# Fitting a minibinder to a Clostridium HPr protein

The binder covers a largely helical surface of an HPr family phosphocarrier protein from Clostridium, where hydrophobic side chains mix with serines, threonines and a few charged residues.

Target sequence: MIQNYVKINNKTGIHAIPATMITKVAREFEARISMFKSTDYCNACVSTDILSMNLVHGDELLLVAEGYDELQAIEEMKKLIESDFGI

Starting binder: SRKRRVIRILKRELRDKFDELERAYREAGSDDPVARRQYRAARIMYREALSYLDRIERNDADDVADDAFDDLADIVLIIVDDFEGLIRRLRQ

The 92-residue binder meets this surface with its second and third helices. All structures and verdicts on binding come from prediction, not measurement. Each round makes substitutions in the reference, the best binder so far, and is judged against it.

## Round 1

What happens with M45→I, when this helix 2 methionine lies against target A16, S47, T48 and L51?

The substitution is predicted to be very harmful, leaving no reliable binding pose. A shorter, branched isoleucine probably cannot fill the space that flexible methionine reaches.

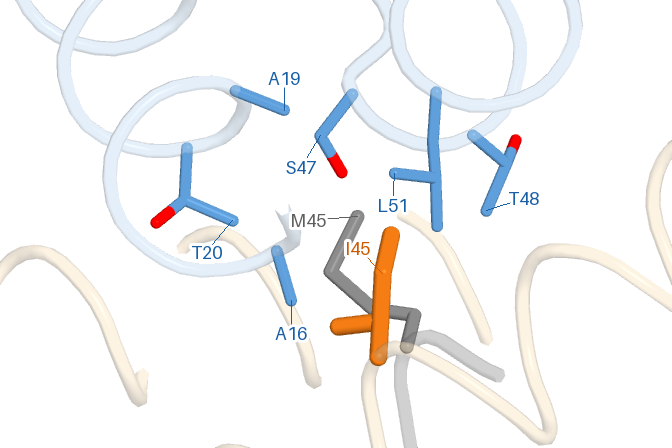
M45→I beside target A16, S47, T48 and L51, with the old side chain gray, the new one orange and target residues blue. Dashes in these pictures mark polar contacts in a single prediction; only those that persist from model to model count as bonds in the text.

## Round 2

Binder E48 hydrogen-bonds to the backbone of target A16, while binder D82 forms a salt bridge with target R27 and hydrogen-bonds to target S47. What do E48→I and D82→S do?

Together they are predicted to be harmful. The binder sits differently, and neither new residue keeps a steady contact. Losing either carboxylate could be responsible.

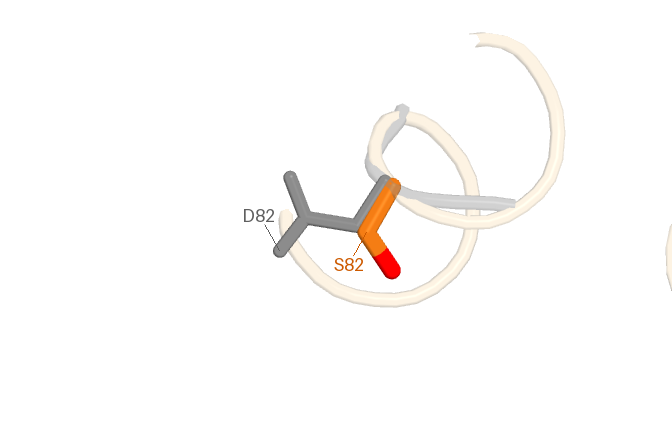
D82→S, with the old binder overlaid on the new pose and no target residue near enough to draw.

## Round 3

On helix 3, D71 grazes target K24 and F83 rests on target T48. How do D71→Y and F83→N fare?

The pair is predicted to be severely harmful, and the binder cannot be placed with confidence. Removing the ring from target T48 may matter, though the tyrosine could also contribute.

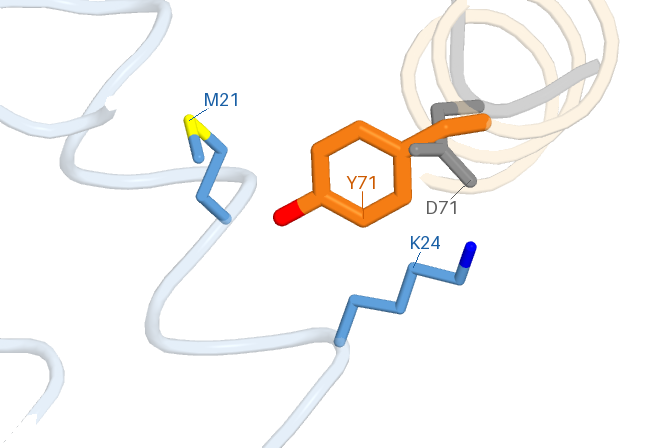
D71→Y near target M21 and K24.

## Round 4

Does Q38→N matter, given that this helix 2 glutamine only brushes target D49?

It is predicted to be helpful, and the variant becomes the reference. Asparagine also just brushes D49. Binder R37 loses its hydrogen bond to the side chain of target S52, and binder A41 loses contact with that serine, so the contacts do not explain the gain.

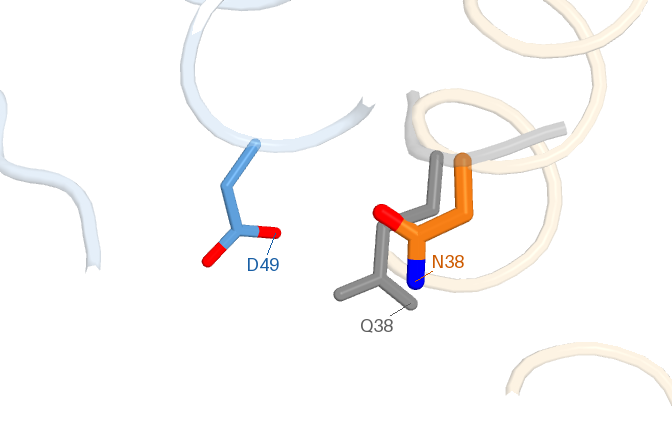
Q38→N next to target D49.

## Round 5

I44 on helix 2 leans on target L51. What comes of I44→F?

A strongly harmful effect is predicted, with no dependable pose. The rigid ring may fit poorly against the target leucine, despite being hydrophobic.

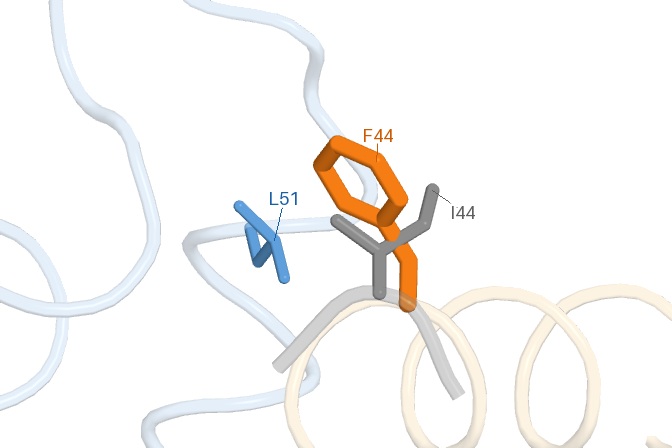
I44→F beside target L51.

## Round 6

What about R43→I with I75→F, where binder R43 has no steady target contact and binder I75 nestles against target I17, T20 and M21?

This combination is predicted to be very harmful, and no convincing complex emerges. Phenylalanine may crowd the target helix, but its effect cannot be separated from that of R43→I.

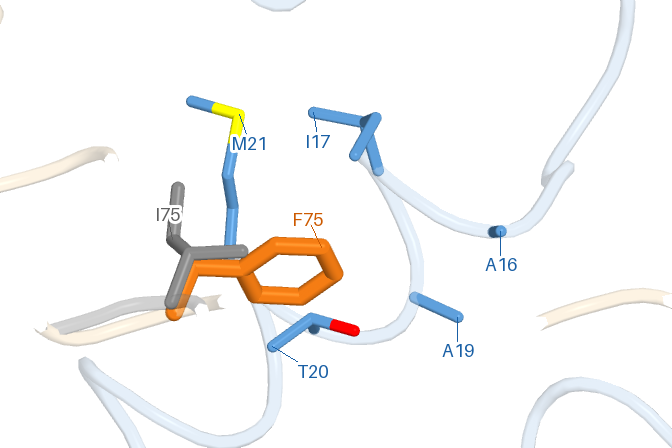
I75→F overlaid on the earlier pose, near target I17, T20 and M21.

## Round 7

D82 on helix 3 pairs with target R27, touches target V46 and hydrogen-bonds to both backbone and side chain of target S47. How does D82→E compare?

Although the charge is kept, the change is predicted to be highly harmful, and the pose becomes uncertain. One extra methylene probably pushes the carboxylate out of register with its partners.

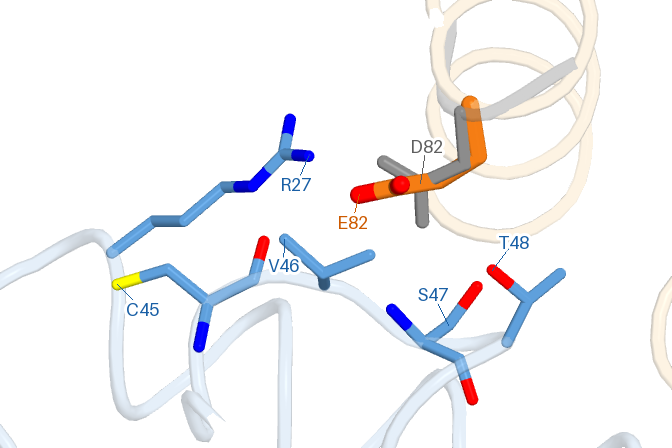
D82→E overlaid on the earlier pose, with target R27, V46 and S47.

## Round 8

What does A41→N do where helix 2 meets target T48?

It is predicted to be very harmful, yielding no trustworthy pose. The helices likely approach too closely here to accommodate a larger, polar side chain.

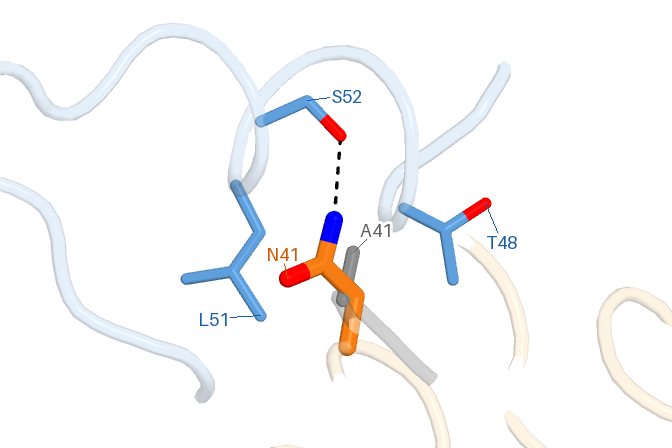
A41→N among target T48, L51 and S52.

## Round 9

Binder E48 holds the backbone of target A16, and binder D82 engages target R27, V46 and S47. What follows from E48→L with D82→S?

The prediction is that they are severely harmful. The pose changes, and neither position touches the target steadily. Leucine cannot hydrogen-bond through its side chain and serine cannot form a salt bridge, so both may contribute.

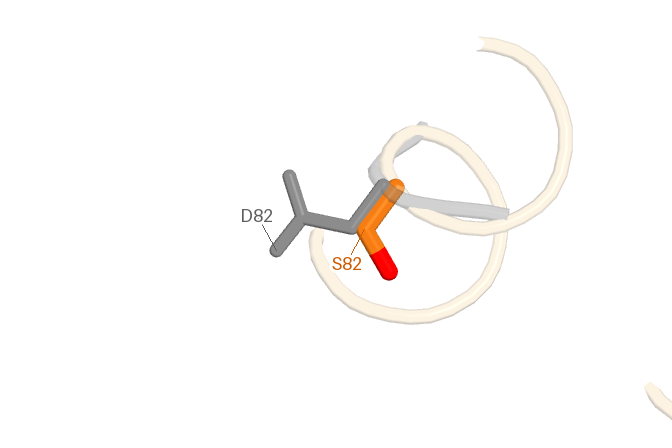
D82→S, with the old binder superimposed on the new pose and no target residue within drawing range.

## Round 10

What if E48→K alone replaces the helix 2 glutamate that bonds to the backbone of target A16?

Reversing the charge is predicted to be very harmful, with no reliable placement of the binder. Glutamate can accept a hydrogen bond from a backbone NH and lysine's side chain cannot, which plausibly explains the loss.

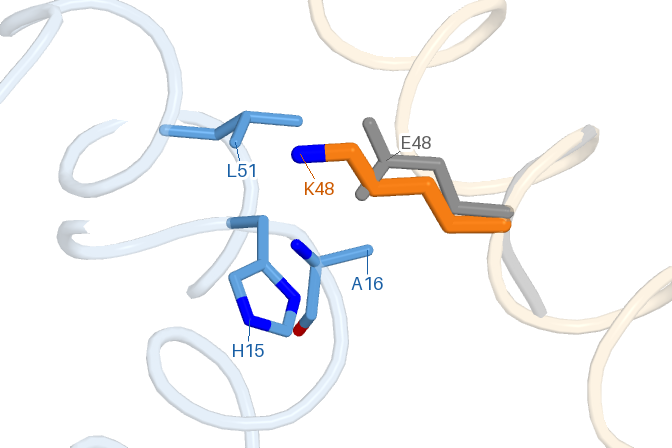
E48→K overlaid on the earlier pose, near target H15, A16 and L51.

## Round 11

Neither A49 on helix 2 nor R88 on helix 3 steadily touches the target. What do A49→V and R88→D bring?

They are predicted to be helpful, and both enter the reference. Valine lightly touches target A16 and I17, while the aspartate has no steady partner. Binder D74 gains a salt bridge with target K24, and binder Y52 loses contact with target I17. Subtle repacking or the altered charge may help, but neither substitution can be credited alone.

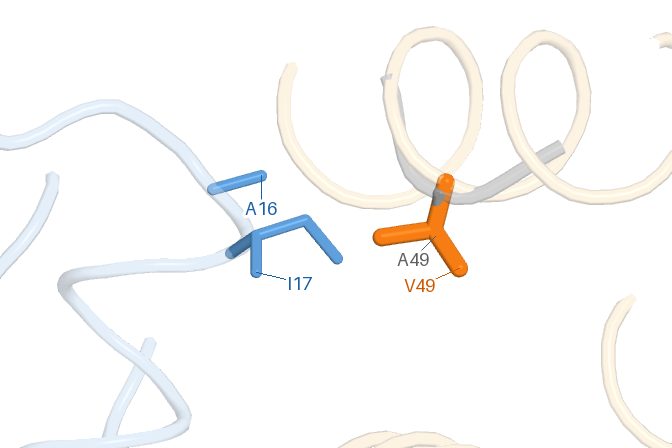
A49→V beside target A16 and I17.

## Round 12

How does I44→R fare in place of the isoleucine resting on target L51?

Arginine is predicted to be helpful and is carried forward. It keeps the contact with L51 and adds a hydrogen bond to target N54, while binder Y52 regains target I17. Its flexible stem probably covers the leucine while its tip reaches a polar partner, something phenylalanine could not offer.

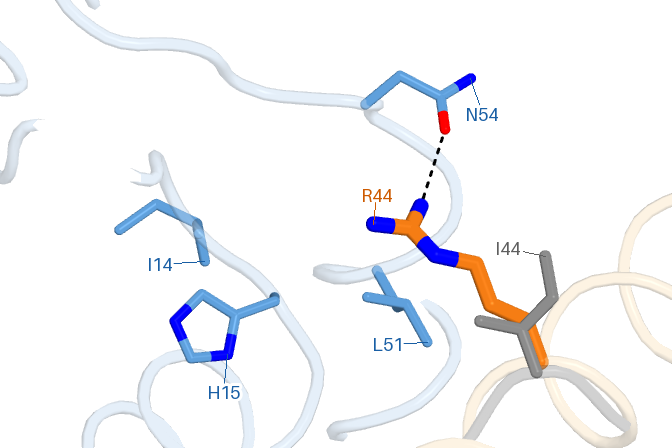
I44→R with target I14, H15, L51 and N54.

## Round 13

Binder Y39 lacks a steady target contact, and binder I75 now touches target I17 and T20. What is the effect of Y39→F with I75→L?

The pair is predicted to be harmless but no real improvement, so the reference stands. Phenylalanine stays off the interface, and leucine lies against target T20, M21 and K24, apparently trading one set of contacts for a comparable one.

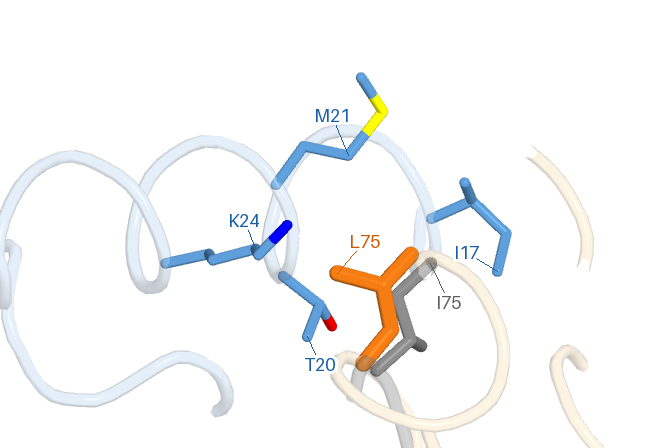
I75→L against target I17, T20, M21 and K24.

## Round 14

What happens when D82→W replaces the aspartate that contacts target R27, V46 and S47?

Tryptophan is predicted to be very harmful, and no pose is convincing. Its bulky ring presumably cannot reproduce the compact polar network.

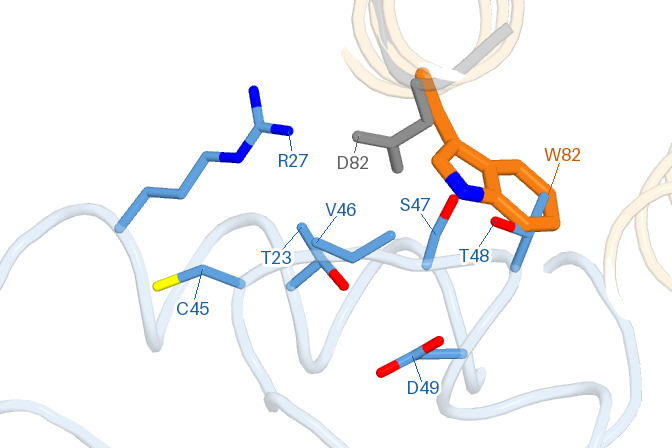
D82→W overlaid on the earlier pose, with target R27, V46 and S47.

## Round 15

Binder R37 forms a salt bridge with target D40 and bonds to the backbone of target S52, while binder I79 sits on target T20. What of R37→F with I79→W?

A strongly harmful result is predicted, with the binder's position unresolved. Lost polar bonds, crowding at target T20, or both could be the cause.

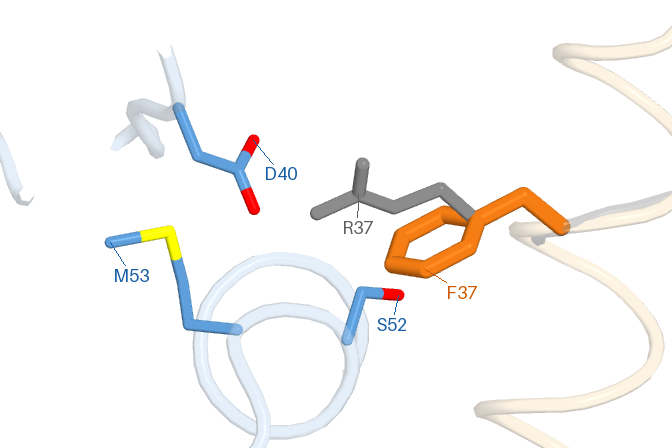
R37→F overlaid on the earlier pose, near target D40, S52 and M53.

## Round 16

Binder M45 contacts target A16, S47, T48 and L51, and binder I75 covers target I17 and T20. How do M45→I and I75→G work together?

They are predicted to be very harmful, giving no dependable complex. M45→I was already damaging alone, so glycine's share is unclear.

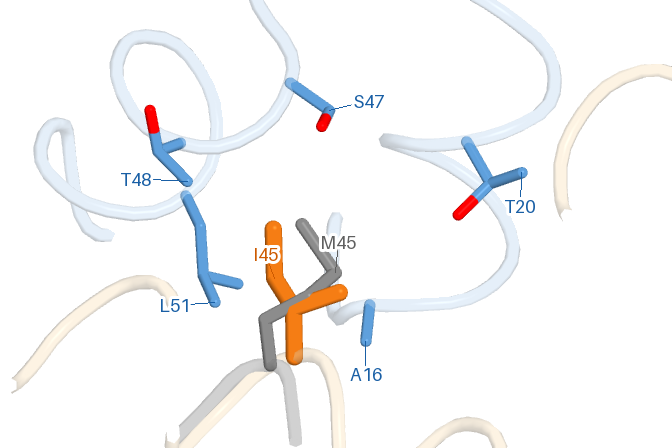
M45→I amid target A16, T20, S47, T48 and L51.

## Round 17

A42 on helix 2 only skims target T48. What does A42→L change?

Leucine is predicted to be severely harmful, and the binder has no reliable pose. Alanine's slight contact may hide a shortage of room for anything larger.

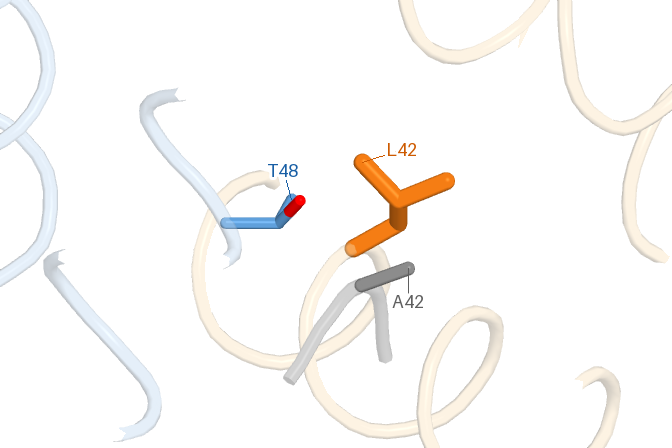
A42→L next to target T48.

## Round 18

Binder A41 now lies against target T48 and S52, and binder Y52 against target I17. What results from A41→F with Y52→V?

The pair is predicted to be very harmful. Phenylalanine contacts target L51 and S52, and valine has no steady contact. Binder R37 stops pressing against target S52, and binder F83 leaves target T48. The new ring may wedge the surfaces apart, though losing the tyrosine could also count.

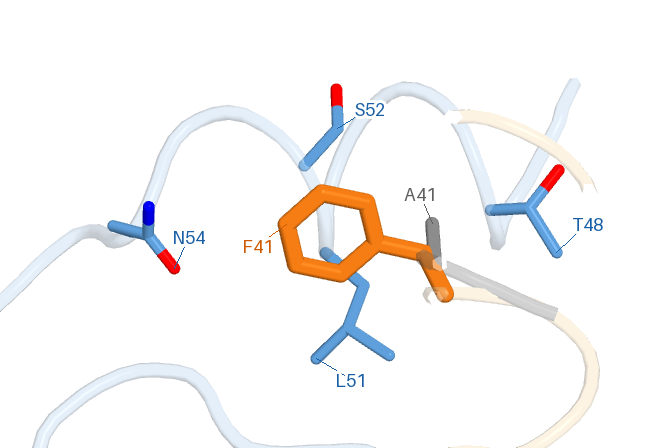
A41→F among target T48, L51, S52 and N54.

## The best design

The best design comes from round 12 and carries Q38→N, I44→R, A49→V and R88→D. It is predicted to bind far better than the start, with a confidently modelled interface.

Final binder: SRKRRVIRILKRELRDKFDELERAYREAGSDDPVARRNYRAARRMYREVLSYLDRIERNDADDVADDAFDDLADIVLIIVDDFEGLIDRLRQ

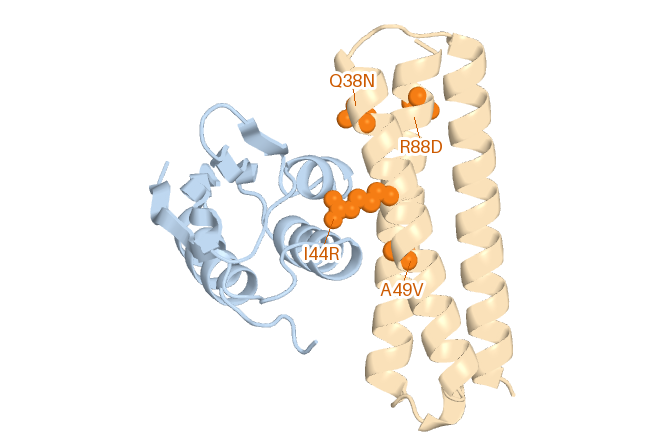
The final complex, with the target pale blue, the binder pale orange and side chains that differ from the start as orange spheres.

## What does this target want from a binder?

On binder helix 2, the predictions favor flexible, hydrophobic M45 between target A16 and L51, with E48 accepting a hydrogen bond from the target backbone. They favor small alanines at binder positions 41 and 42, and an arginine at 44 that covers target L51 and reaches target N54. Binder R37 adds a salt bridge to target D40, though it is never changed alone.

On binder helix 3, they favor aspartate at 82, where even glutamate fails to stand in against target R27 and S47. Binder I75, I78, I79 and F83 supply hydrophobic contact, with leucine apparently tolerated at 75, while binder D74 and D81 pair with target K24 and R27.

The predictions argue against isoleucine at binder position 45, lysine at 48, phenylalanine at 44, larger residues at 41 or 42, and any of the tested replacements for D82.